# Tuning a minibinder against a gingipain domain-containing protein

The target is a gingipain domain-containing protein from Flavobacteriaceae, possibly a single domain of it: MVDIIGLFDNQDETLGLFFNLCYEDLNIFLNDSSLNISYYDSSKINEVAVAIITEPLEKFILLAYSHGGENELVKNGNIPYISTKINIDKFKNTLFYTCSCHTGKVLGDELINNGTLSYIGYKDKFEVWGFNMNPYIECANYGMKLFFTNISTDDIIPLMKSKYNEHIDNYENDIFGAAMLVANRNGLVQKGNNISIADLN

The starting design is a 76-residue minibinder: MSVVEEVRAKLDEIIENIGDLEEQLKNIKDLLRKAIQMYEDGKIDADTFHELIALSLEYYSPVAAELYKKYSAERN

In silico complex, binder last:
């Protein structure tokens, strides 16, 4: 049984709808008796809650869909709940999978340095074309869907970028949506060990 | 002059060339296509690219709003 903690800032003023749609898409896929998923929405995400939730777990997947900065994940655009200064040591033996801006610049490296097994996230801005969110939801979630088909983290990044390319190519008449997909694809990074779902039980 | 300032000047020229609104929209999109290629070629960084996306949308949105008023308001 694999433990999963899902943190989705679904009441965020700008991206709350997108994060909620990402949750709904993943929840349909992850509705499997071999998984132990705990979902936390905006009202339940805070520093204290993260400490309580993670303390009993030895190995787990962390899903974090929220705004971010280089050193932190924030709810409602400005309230830190994960950061290099608050709780960096709480994510030992995890796959840390995030859809957020900038955390690939500092937080990702500090997670690995403090015992996180693998990090997947973005080193630059992550943006969503509000007129057609489906390609962004598919691309954001694709890495986690691959992981549950026993694809390892080193193989996940090229496959996620290929999924981005598929949608970029289909956007010939909507260049703004394509430009944002290009930006997100190029910001996507993985850090740490090459792991598969078997490493997390 | 920065790449962003150069692109803004070109966007100003596109909007000031009063004519076919659909051609203006096409020219704004073509300028963004060029920015995408510059980013893919490593000639501009991610911050610059994000500024160019935002700038292109700023110019595109007023033009698209006028086109929308022309066609959709008649259906109410």

The binder's second and third helices rest against a largely hydrophobic target helix, from I175 to N186, and loop residues D124, K125, E127 and W129. Every residue numbered above 100 here is the target's, and the rest are the binder's. All the structures and binding outcomes below are computational predictions, not measurements.

## 1. I36F

Problem: What does I36F, an aromatic substitution in helix 2, do?

Solution: It is predicted to impair binding severely and is dropped. I36 lies against the target's I175 and A179, whereas the variant cannot be placed reliably, leaving no contacts to explain the loss.

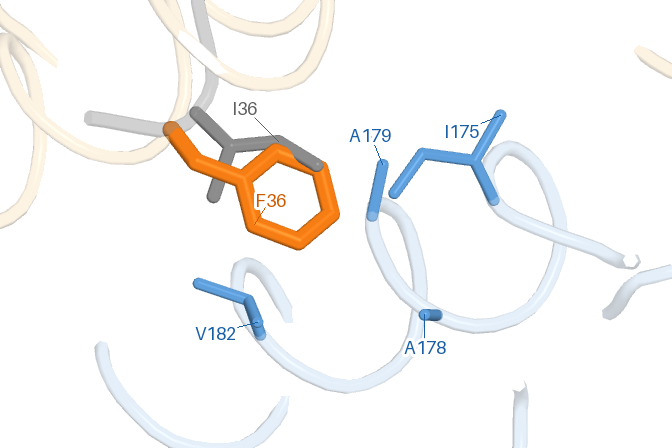
I36F near I175, A178, A179 and V182, with the old side chain gray, the new one orange and target residues blue. Throughout, dashed lines are the polar contacts of just the one model drawn; a bond that most other predictions lack is treated as absent in the text.

## 2. L32V and A46K

Problem: How does L32V in helix 2 fare alongside A46K in helix 3?

Solution: The pair is predicted to impair binding and is discarded. The shorter V32 keeps I175 and F176 but loses A179. K46 adds a salt bridge to alanine's contact with D124, yet approaches the positive K105. Elsewhere, F49 loses A183 and H50 loses E127. Either substitution could be responsible.

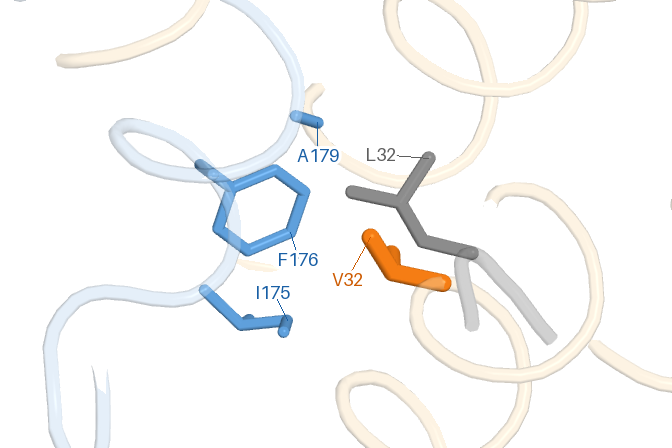
L32V beside the target's I175, F176 and A179.

## 3. L32Y and Y39N

Problem: What if helix 2 takes both L32Y and Y39N?

Solution: Predicted binding is badly impaired, and neither is kept. Originally, L32 touches I175, F176 and A179, while Y39 covers V182 and N186. No dependable arrangement emerges for the variant. Crowding at 32 and lost packing at 39 are both plausible causes.

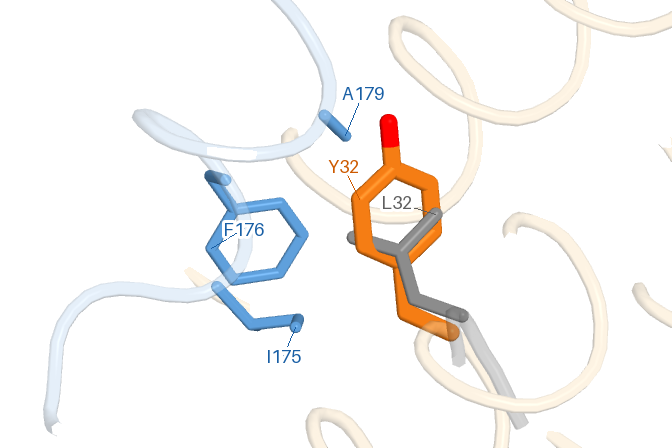
L32Y with target residues I175, F176 and A179.

## 4. I36Y

Problem: How does position 36 respond to tyrosine, in I36Y?

Solution: Predicted binding is essentially unchanged, so the start remains the running best. Y36 retains I175 and A179 and adds A178 and V182. The binder shifts, Y39 gains a hydrogen bond to N186, and L32 loses A179. Since tyrosine is tolerated, bulk alone cannot explain the phenylalanine result.

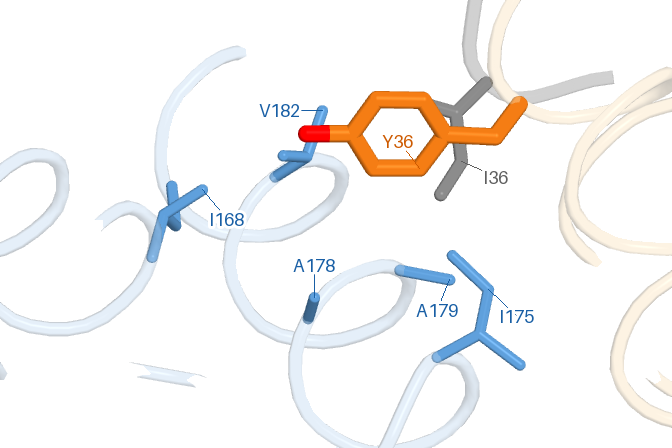
I36Y among the target's I168, I175, A178, A179 and V182.

## 5. E40R

Problem: What happens when E40R reverses a charge in helix 2?

Solution: The reversal is predicted to impair binding greatly, so glutamate stays. E40 forms a salt bridge with the target's R185, while the variant has no trustworthy placement. Arginine probably turns that attraction into repulsion.

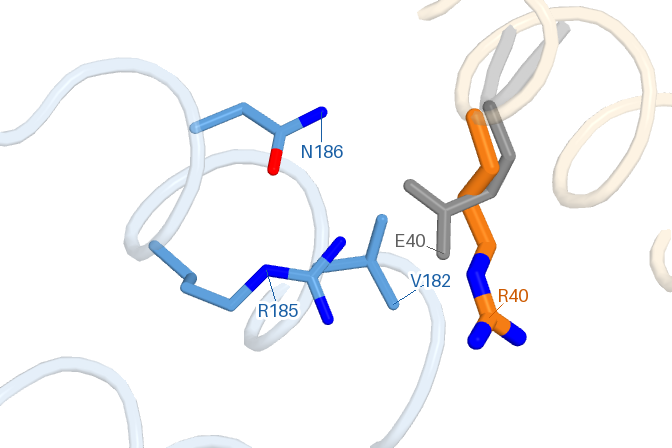
E40R, overlaid on the earlier design's pose, with target residues V182, R185 and N186.

## 6. L32H and L57A

Problem: What comes of replacing two leucines, through L32H and L57A?

Solution: Modelled binding is sharply impaired, and both leucines stay. L32 meets I175, F176 and A179, and L57 in helix 3 meets W129 and F176. The variant's contacts are uncertain. Histidine is more polar and alanine much smaller, so either may disrupt the hydrophobic cover around F176.

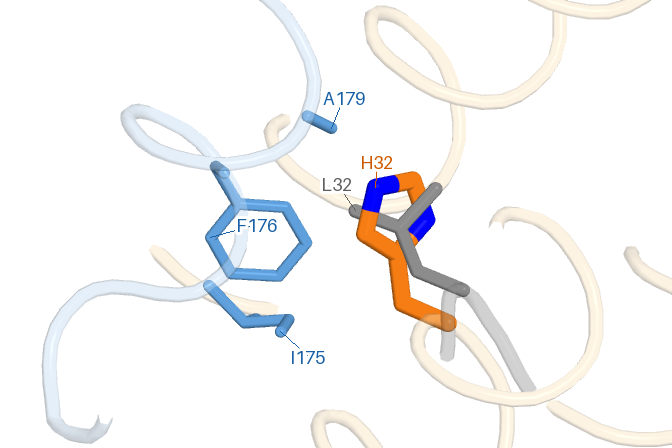
L32H next to the target's I175, F176 and A179.

## 7. F49P

Problem: How does helix 3 take F49P?

Solution: Proline is predicted to impair binding severely and is rejected. F49 rests on A179 and A183, whose small side chains leave room for a ring. The variant finds no convincing fit. Proline removes that aromatic surface and lacks a backbone amide hydrogen, so it may also distort the helix.

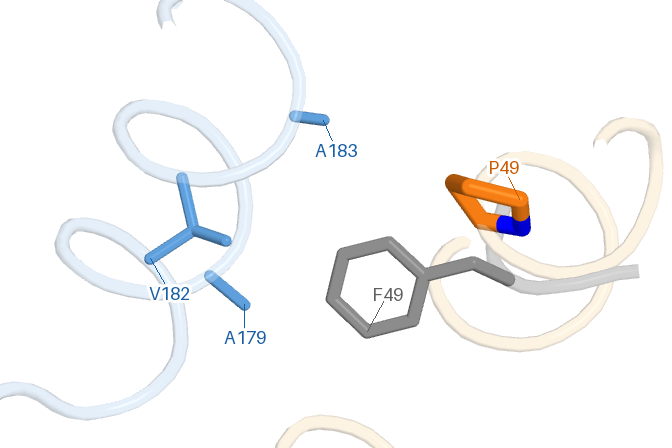
F49P, superimposed on the earlier design's pose, with target residues A179, V182 and A183.

## 8. F49M

Problem: What about a flexible hydrophobic residue there, with F49M?

Solution: Predicted binding holds about level, and F49 stays. M49 only grazes A179 and misses A183, while L32 loses A179. New contacts from the binder's K70, E74 and N76 may compensate. This tolerance suggests that proline's cost involves more than the missing aromatic ring.

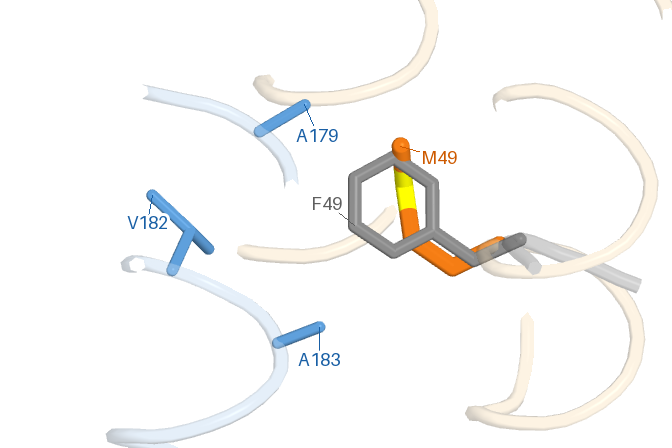
F49M beside the target's A179, V182 and A183.

## 9. A46R

Problem: What does A46R do opposite the target's loop?

Solution: It is predicted to impair binding and is set aside. R46 keeps alanine's contact with D124 and adds a salt bridge, but sits near K105. H50 again loses E127, although the binder's E74 and R75 gain contacts. As with lysine, repulsion and disturbed loop packing may outweigh the new bridge.

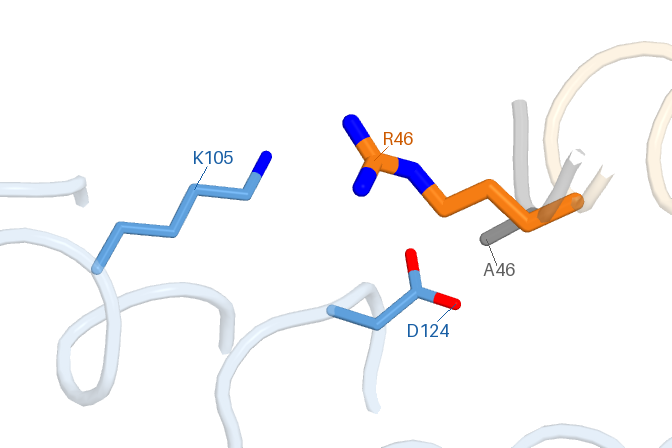
A46R with the target's K105 and D124.

## 10. K69A

Problem: Does K69A, late in helix 3, make a difference?

Solution: It is predicted to improve binding, and this variant becomes the running best. Neither lysine nor alanine touches the target consistently. The binder shifts its position, but direct contacts do not explain the gain.

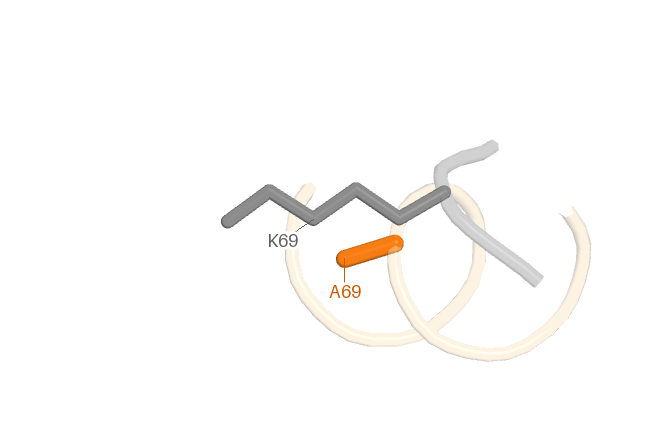
K69A, with no target residue close enough to draw.

## 11. Y60H

Problem: What follows when Y60H exchanges rings in helix 3?

Solution: Computed binding is heavily impaired, so tyrosine stays. Y60 leans on the target's F176, whereas the variant cannot be positioned with confidence. The smaller, more polar histidine is probably a poorer partner for that phenyl ring.

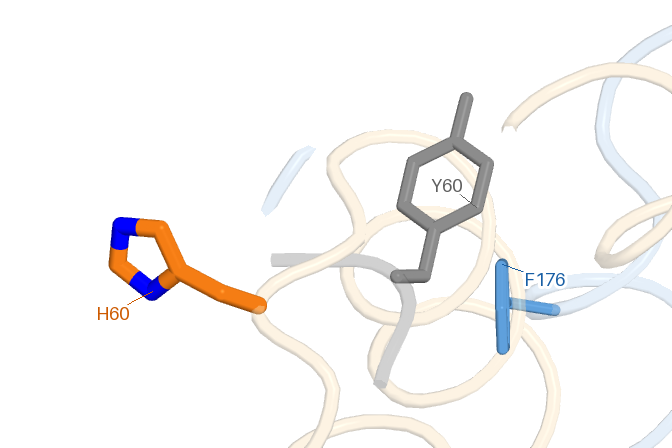
Y60H, laid over the earlier design's pose, with the target's F176.

## 12. K29R

Problem: Does K29R, which preserves a positive charge in helix 2, matter?

Solution: Arginine is predicted to improve binding and joins K69A in the running best. Both side chains touch I175, and the binder's I36 now also reaches V182. That extra packing may contribute to the gain.

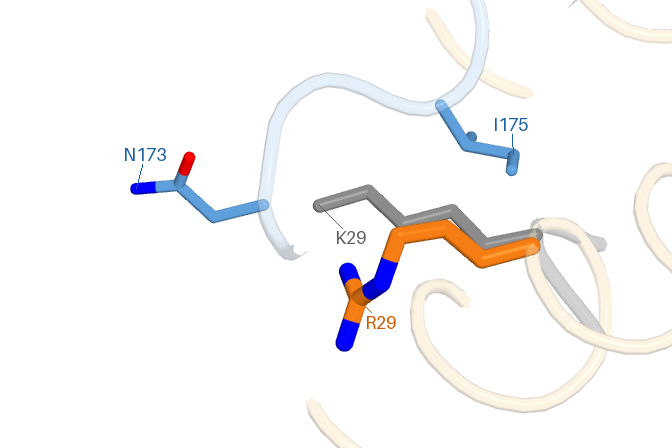
K29R near the target's N173 and I175.

## 13. A9V

Problem: What is the effect of A9V in helix 1?

Solution: Binding is predicted to stay much the same, and A9 is retained. Neither residue makes a lasting target contact, which may be why the added bulk matters little.

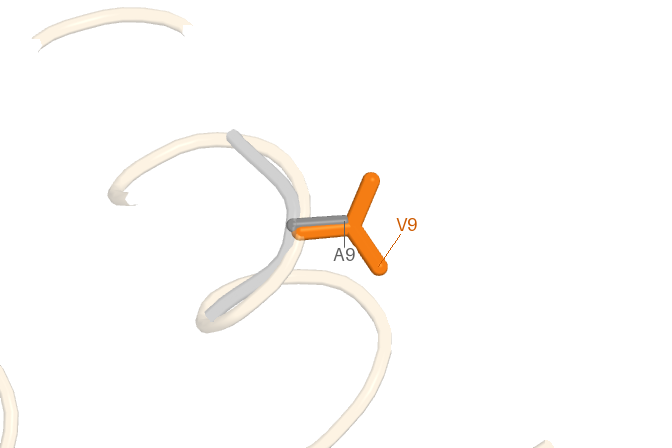
A9V, with no target residue within drawing range.

## 14. R29E

Problem: How does a negative charge, from R29E, suit position 29?

Solution: The substitution is predicted to impair binding, so arginine remains. E29 still touches I175, but the binder shifts. Repulsion from acidic target residues such as E172 is conceivable, though no contact establishes it.

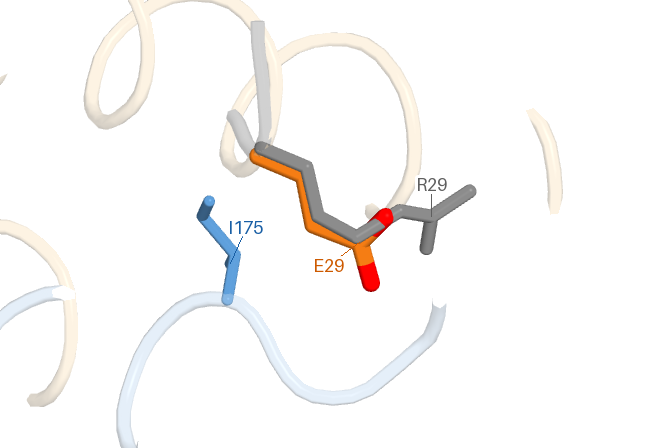
R29E beside the target's I175.

## 15. E40K

Problem: What does lysine do at position 40, in E40K?

Solution: Predicted binding is drastically impaired, and E40 is kept. In the running best, glutamate touches V182 and pairs with R185, while the variant yields no reliable complex. Both positive replacements fare alike, supporting the inference that charge matters here.

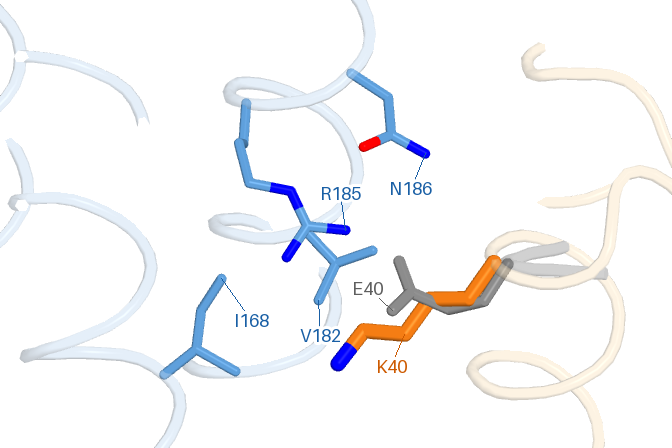
E40K, overlaid on the earlier design's pose, with target residues I168, V182, R185 and N186.

## 16. I36V and Y71R

Problem: How do I36V in helix 2 and Y71R in helix 3 fare together?

Solution: They are predicted to improve binding, and both are carried forward. The smaller V36 keeps A179 but gives up I175 and V182. Position 71 has no persistent target contact before or after. These contacts do not explain the gain, and neither substitution can be credited alone.

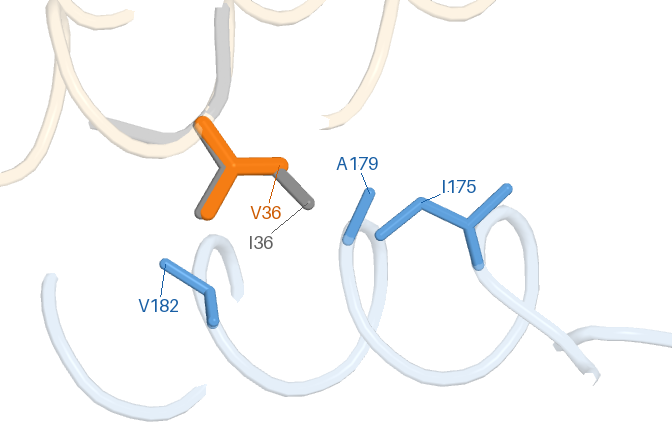
I36V with the target's I175, A179 and V182.

## What this target wants

The overall best design carries K29R, I36V, K69A and Y71R, has a confidently modelled interface, and is predicted to bind far better than the start: MSVVEEVRAKLDEIIENIGDLEEQLKNIRDLLRKAVQMYEDGKIDADTFHELIALSLEYYSPVAAELYAKRSAERN

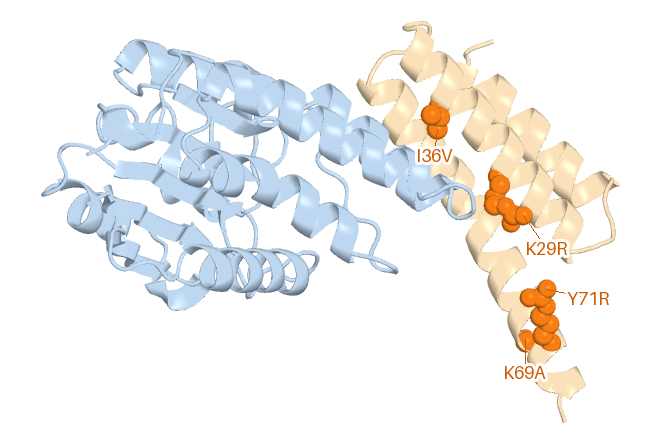
The whole final complex, with the target pale blue, the binder pale orange and side chains that differ from the start as orange spheres.

The predictions favor a hydrophobic face against the target helix: L32, L57 and Y60 around F176, Y39 over V182 and N186, and phenylalanine or methionine at 49. The evidence for 32, 39 and 57 comes only from paired substitutions. Position 36 accepts isoleucine, tyrosine or, alongside Y71R, valine. R33, H50, I53 and S56 also line the interface but are untested.

Around that face, the predictions favor glutamate at 40 opposite R185, arginine at 29 and a small alanine at 46, plus alanine at 69 away from the interface. They argue against positive charges at 40 or 46, glutamate at 29, phenylalanine at 36, proline at 49 and histidine at 60.